Side-chain swaps in a minibinder for an Hpt domain protein

The target was an Hpt domain-containing protein from Parvularculaceae. Its binding site was a largely helical surface, with a hydrophobic middle bordered by polar and charged side chains.

The target sequence: MTAASAIDFNHLNKYVMGDDTLRDEVLSIFVEQLGMLLEKFDPAIDDYSWKNTAHTLKGAARGVGAWDVGDLCQEAETLTGDVGNKEKARKMLLEALKRKSKDVIEAAQNVVGGREEGLINV

The starting binder, 83 residues long: MKDEYEKAEEEFKEAVYEFYYGDEEKGEKKLKELFKKFPDYALLLGLRYLEFAADPDADPERVSALLRLFRDYRRERRKKEKQ

In silico complex, binder last:
């Protein structure tokens, strides 16, 4: 048995209200924006930009049920102010965040791609 | 002086509060205006409000409506980028 799903689809389906097409579009939007947000995560940026980017990704991740990504973003929010070795801590957390994000992207793409292959028959 | 992102964030918050807690139709009109005013931040700030879905008291219909607004804007923006 593989590890728990990178996306909690029971959670997501509650808010897309069982509409598989809307779910797939929301997942596609999330994947696109996750990539763009990760590019904005620069360990050397100012505290406001760092925290704001982390907070935004946390909200989006929890909204779609990507709980592990949300938890890492919550940790990222604490890497502001007078934190020893702040830039190094940010780099290490960003590496973990990118690995978890890859799992989320694959899970989302498998659902969008697999659903289309399985549901669309001639 | 506030940067463009901070100004966009403040205006989007006000529009979402109107949408969720006030007049939904008025909030929707404000959101559509903000999509045009801050096109580079609209998808990013729209994602921020998916956090409502993590709230167990969230209204599923209002969350679904916001998701459709966000999707519709993304589709519109992609058409413009192709032109």
């Amino acid at each position: 048995m593989t590890a728990a799903s990178a996306i909690d689809f029971n959670h997501l389906n509650k808010y897309v209200m069982g509409d598989d097409t809307l779910r797939d579009e929301v997942l596609s939007i999330f994947v696109e924006q996750l990539g763009m947000l990760l590019e904005k995560f620069d360990p050397a940026i100012d505290d406001y930009s760092w925290k704001n980017t982390a907070h935004t990704l946390k909200g989006a991740a929890r909204g779609v049920g990507a709980w592990d990504v949300g938890d890492l973003c919550q940790e990222a929010e604490t890497l502001t102010g007078d934190v020893g070795n702040k830039e190094k801590a940010r780099k290490m957390l960003l590496e973990a965040l990118k690995r978890k994000s890859k799992d989320v992207i694959e899970a989302a793409q498998n659902v969008v791609g697999g659903r289309e292959e399985g549901l669309i028959n001639v | 002086m506030k940067d463009e992102y901070e100004k966009a964030e403040e205006e989007f918050k006000e529009a979402v509060y109107e949408f969720y807690y006030g007049d939904e139709e008025k909030g929707e009109k404000k959101l559509k205006e903000l999509f045009k005013k801050f096109p580079d931040y609209a998808l990013l700030l729209g994602l921020r409000y998916l956090e409502f879905a993590a709230d167990p008291d969230a209204d599923p219909e209002r969350v679904s409506a916001l998701l459709r607004l966000f999707r519709d804007y993304r589709r519109e923006r992609r058409k413009k980028e192709k032109q």

All structures and outcomes here were model predictions, and experiments might show different effects on binding.

At the start, the binder's helix 3 lay across target I29, Q33, T56 and A60. Helix 4 covered target Y15, L22 and V26, and its arginines paired with target D19, E25 and E32. Helix 1 reached target Y48 and N52. Each trial applied one or more swaps to the incumbent, the best binder so far.

Trial 1 was E6D+E51L. Binder E6 had rested against target Y48, and E51 had made a backbone hydrogen bond with target G59. Predicted affinity stayed about level, and neither swap was kept. D6 added a hydrogen bond to Y48, while L51 lost the G59 bond and leaned on target R62. The changes may have offset each other, or both may have mattered little.

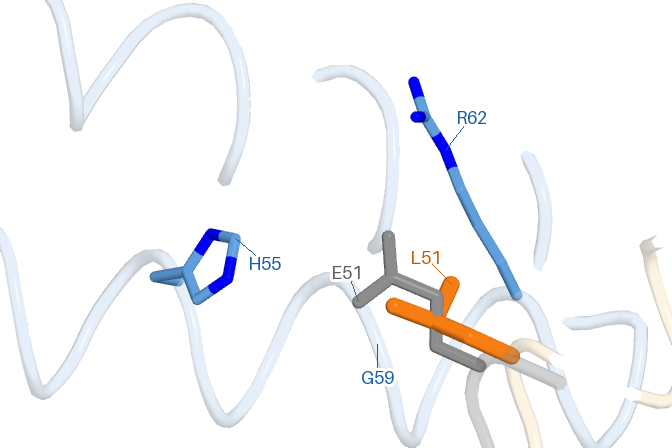
E51L near target H55, G59 and R62, with the old side chain gray, the new one orange and target residues blue. Dashes in these pictures mark polar contacts in a single prediction; the text goes by what most predictions agree on, which may be fewer bonds.

Trial 2, L43Q, replaced a helix 3 leucine that packed against target Q33. The predicted effect was negative, and the leucine stayed. The variant could not be placed reliably on the target, so its contacts offered no explanation. Losing a nonpolar surface there was one possible cause.

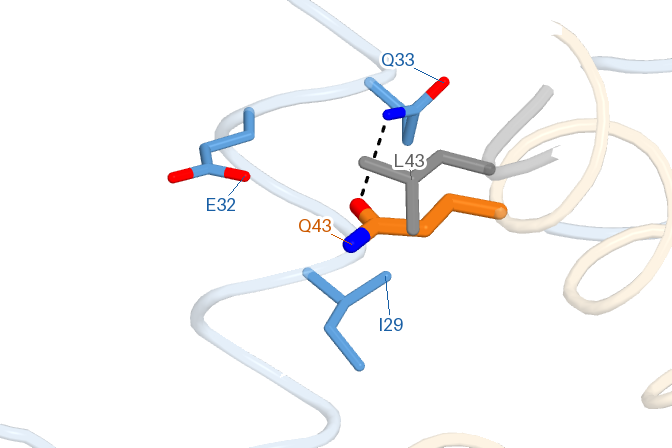
L43Q beside target I29, E32 and Q33.

Trial 3 combined L43N+E51T, changing the binder residues that met target Q33 and G59. There was no clear predicted change, so the incumbent stood. N43 formed a hydrogen bond to Q33 involving the backbone, while T51 only grazed the target. The binder also shifted, losing helix 1 contacts with target Y48 and N52 but reaching target K14 and V64. A polar residue was thus tolerated at 43 in this pairing, perhaps because of the new pose.

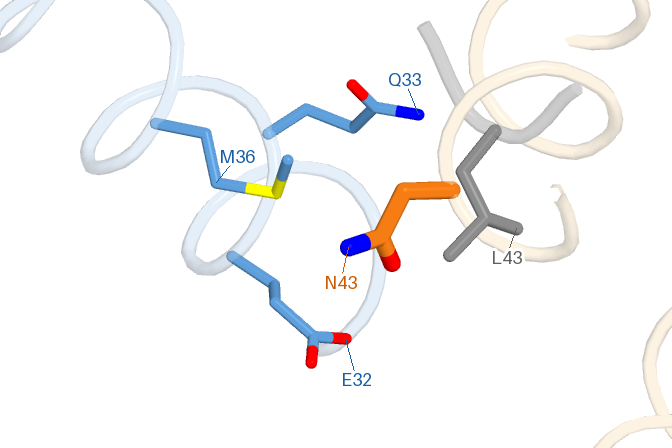
L43N with target E32, Q33 and M36.

In trial 4, L44Q altered a binder leucine lying against target L37 and T56. The predicted effect was neutral, and the swap was set aside. Glutamine only brushed those residues and their neighbors, suggesting that this leucine's packing contributed little in the starting design.

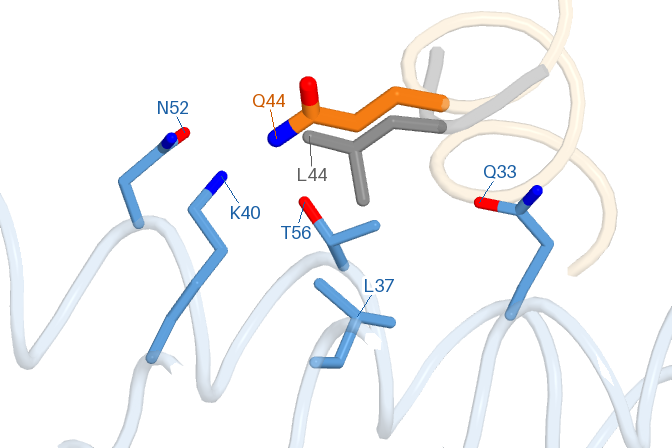
L44Q among target Q33, L37, K40, N52 and T56.

Trial 5 made A58L in the loop between binder helices 3 and 4, where alanine had just reached target Y15. Predicted affinity held steady, and the incumbent remained. The leucine found no lasting partner. Elsewhere, helix 1 gained hydrogen bonds to target Y48 and H55, while binder A53 lost its bond to Y15. The added bulk apparently had nothing to fill.

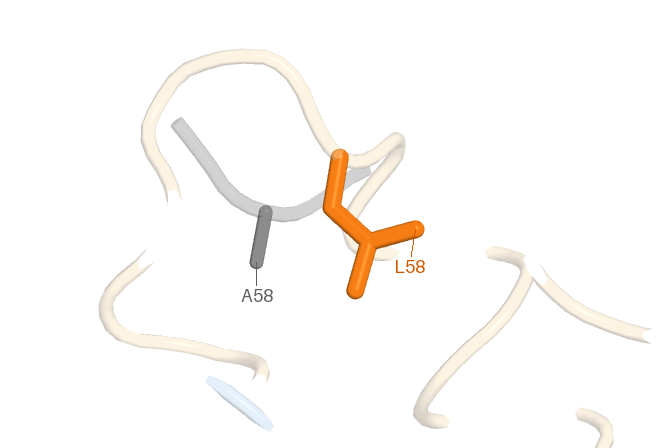
A58L, with the old binder laid onto the new pose and no target residue close enough to draw.

Trial 6 was A53L+R78N. Binder A53 had touched target Y15 and G63, with a backbone hydrogen bond to Y15, and R78 had formed a salt bridge with target E32. The result was neither a predicted gain nor a loss, and both swaps were dropped. Neither new residue kept steady contact with the target, so the original contacts seemed dispensable. Exposed salt bridges often add little because water competes for both charges.

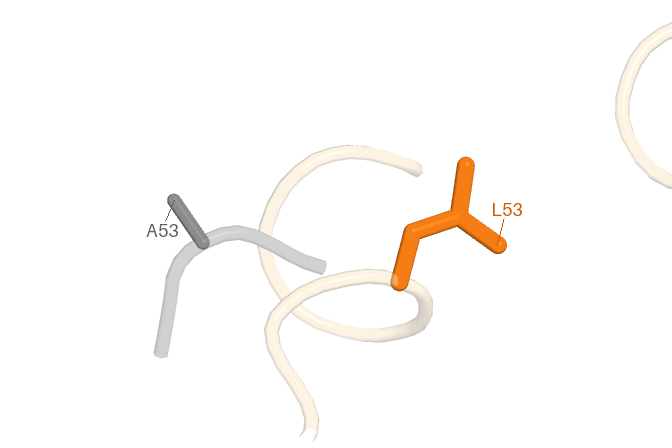
A53L, with the old binder overlaid on the new pose and no target residue near enough to show.

Trial 7 put V63I+S64P into helix 4. Binder V63 had packed on target Y15, and S64 had lightly touched Y15, M17 and L22. Predicted affinity decreased, and the pair was discarded. No dependable pose emerged. Proline lacks the amide hydrogen used in helical bonding and may have distorted this segment, though the larger isoleucine could also have contributed.

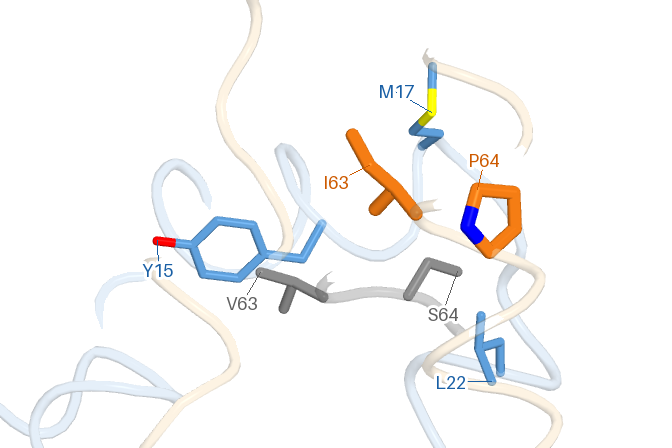
V63I and S64P near target Y15, M17 and L22.

Trial 8 brought together E9R+D55R+R74K. Binder E9 had skimmed target Y48 and N52, D55 had skimmed Y15, and R74 had lain on S28 and I29 while pairing with E32. The predicted effect was negligible, leaving the starting design in place. R9 and R55 made little or no contact, and K74 kept only the I29 packing. Once again, a salt bridge to E32 disappeared without an evident net cost.

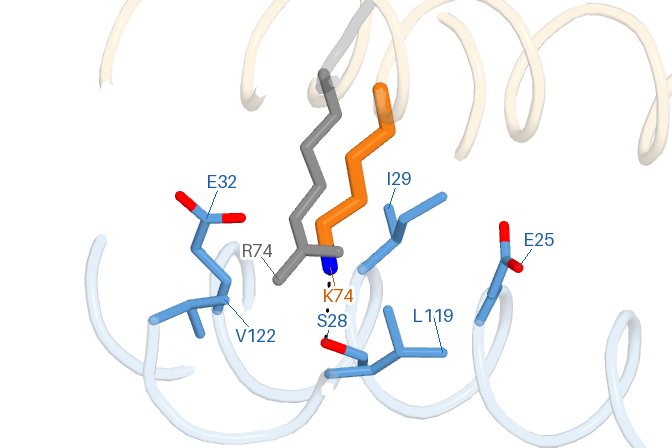
R74K with target E25, S28, I29, E32, L119 and V122.

Trial 9, F70Y, added a hydroxyl to a helix 4 ring at the edge of target I29. The predicted effect was positive, and this became the incumbent. The tyrosine still made only light contact with I29, while binder A58 settled against target Y15 and E6 left target Y48. These contacts did not readily explain the result, although a hydroxyl could suit a ring position partly exposed to water.

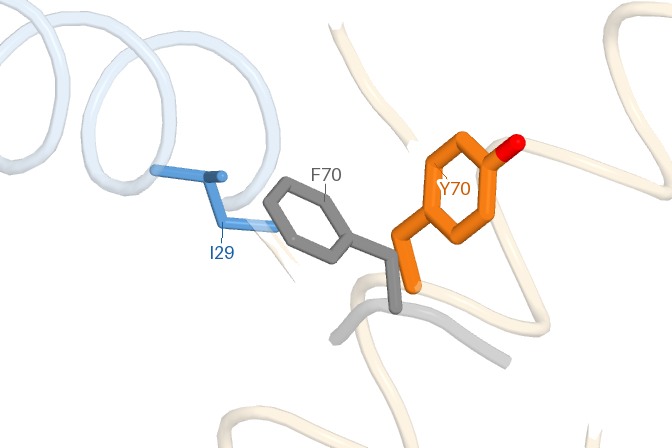
F70Y next to target I29.

Trial 10 was L43E, at a leucine now touching target I29 and Q33. It produced a predicted loss and was not kept. The glutamate sat close to target E32, where like charges probably repelled. Binder R74 also lost a salt bridge to target E25, while R48 gained a hydrogen bond to target H55.

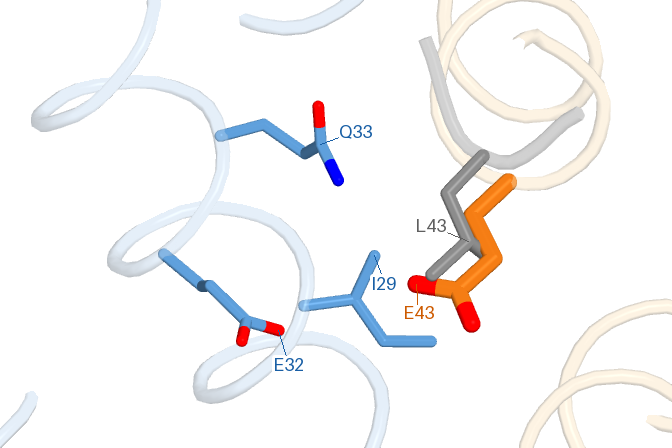
L43E alongside target I29, E32 and Q33.

Trial 11 paired R48L+L67M. Binder R48 had hydrogen-bonded to target N52 and T56 and packed along H55 and T56, while L67 had rested on target V26. Predicted affinity decreased sharply, and the incumbent stayed. The variant had no trustworthy pose. Leucine could not supply arginine's side-chain hydrogen bonds, and flexible methionine may have fitted the hydrophobic patch less well, but the two effects could not be separated.

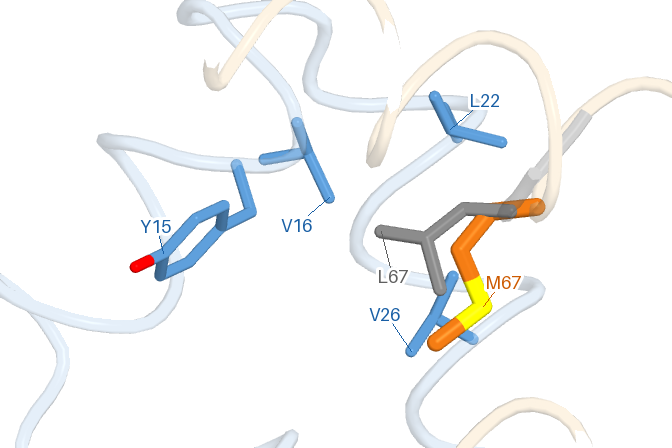
L67M among target Y15, V16, L22 and V26.

Trial 12, E61S, shortened a helix 4 side chain that lay against target M17. The predicted effect was strongly negative, so glutamate was retained. Serine made no steady target contact. Binder R48 also lost its bond to target T56 and A58 left target Y15, although L67 reached target L22. Glutamate may have both covered M17 and steadied the start of its helix, but the contacts only partly accounted for so large a drop.

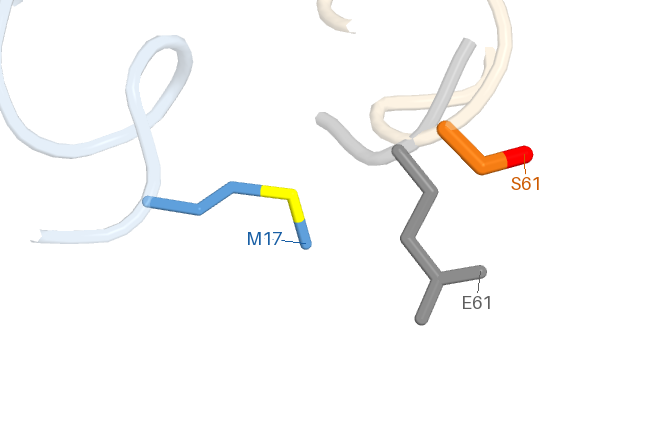
E61S near target M17.

Trial 13 was L45N+L50I+A54G. Binder L45 had had no stable target partner, L50 had sat on target G63, and A54 had touched R62 and W67. Predicted affinity increased, and all three swaps entered the incumbent. N45 packed against and hydrogen-bonded to target T56, I50 stayed on G63, and G54 lost contact. Binder L43 and L44 also reached target M36. Giving the threonine a polar partner was a plausible benefit, but no swap could be credited alone.

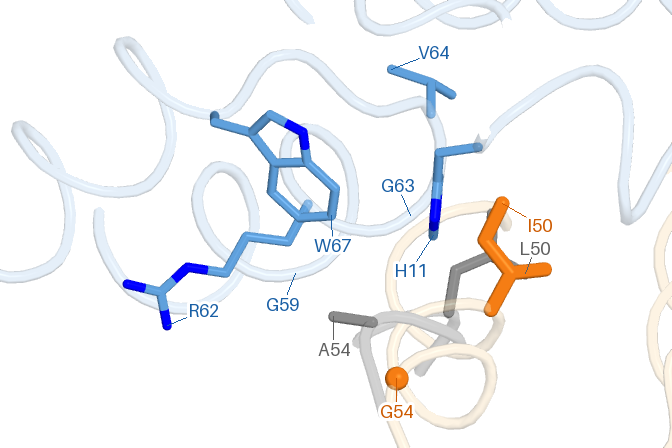
L50I and A54G with target H11, G59, R62, G63, V64 and W67.

In trial 14, E6A trimmed a binder glutamate that was again resting on target Y48. Predicted affinity was essentially unchanged, and the swap was left behind. Alanine hardly reached the ring, and the contacts of binder Y5 with target T56 and binder R48 with target G59 lapsed. Glutamate's packing at this edge appeared to be worth little.

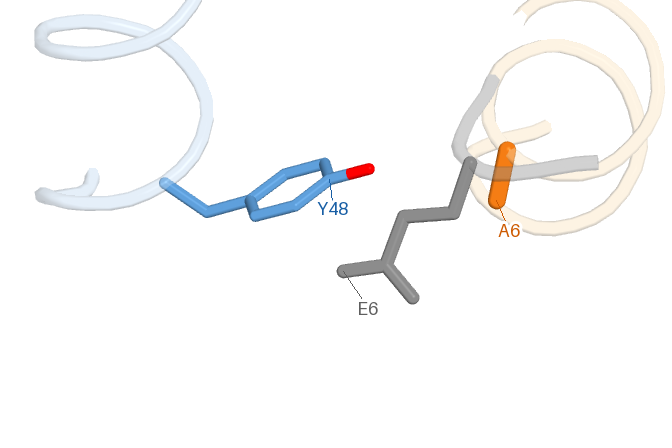
E6A beside target Y48.

Trial 15 combined L43V+Y70E+R75K. Binder L43 had packed on target M36 and made a backbone hydrogen bond with Q33, Y70 had by now formed a hydrogen bond to Q33, and R75 had paired with target E25. A predicted loss followed, and the incumbent held. V43 kept the M36 contact and K75 kept the salt bridge, but E70 lost touch with the target. Binder L47 picked up a bond to Q33, while the Y5 and R48 contacts lapsed as in trial 14. Replacing the ring with an acid near an acidic surface was a likely cause, though it was not tested alone.

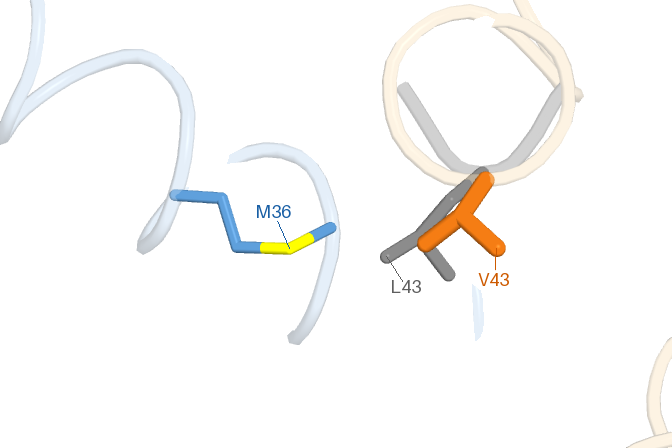
L43V against target M36.

Trial 16 was E6D+S64A. Binder E6 had packed on target Y48, while S64 had touched target M17 and hydrogen-bonded to the backbone of Y15. The pair gave a predicted gain and was carried forward. D6 hydrogen-bonded to Y48, and A64 kept the M17 contact with a backbone-to-backbone bond to Y15. Binder L47, I50 and L67 gained packing on target V26, Y15 and L22, respectively, while E51 left target G59. Small, helix-favoring alanine may have let the surfaces close together. E6D had appeared in neutral trial 1, but with a different partner and background, so the credit remained shared.

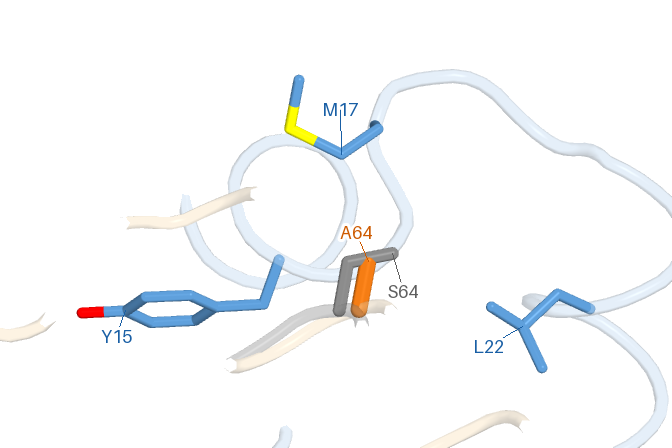
S64A with target Y15, M17 and L22.

That design was the best overall. It carried E6D+L45N+L50I+A54G+S64A+F70Y, had a confidently modelled interface, and showed a large predicted gain over the start.

The final sequence: MKDEYDKAEEEFKEAVYEFYYGDEEKGEKKLKELFKKFPDYALLNGLRYIEFAGDPDADPERVAALLRLYRDYRRERRKKEKQ

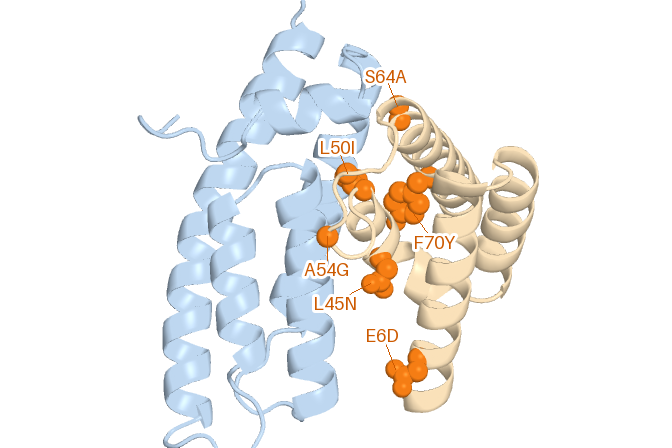
The final complex, with the target pale blue, the binder pale orange and side chains that differ from the start as orange spheres.

For this target, the predictions favored a nonpolar center, with binder L47, I50, V63 and L67 covering target Y15, L22, V26, I29, F30, A60 and G63. Beside target M17, they favored glutamate at binder 61 and, as part of a pair, alanine at 64. Tyrosine was preferred to phenylalanine at 70, near target I29 and Q33, and no replacement improved on leucine at 43. Around the rim, the best design offered hydrogen-bonding partners, N45 and Y5 for target T56 and D6 for target Y48. Its helix 4 arginines faced target D19, E25 and E32, though either bridge to E32 could be spared.

The predictions argued against glutamate or glutamine at binder 43 and serine at 61. With less certainty, since these came in combinations, they also disfavored proline at 64, an acid at 70, and giving up R48 and L67 together. Larger side chains at loop positions 53, 55 and 58 found nothing to hold and brought no predicted benefit.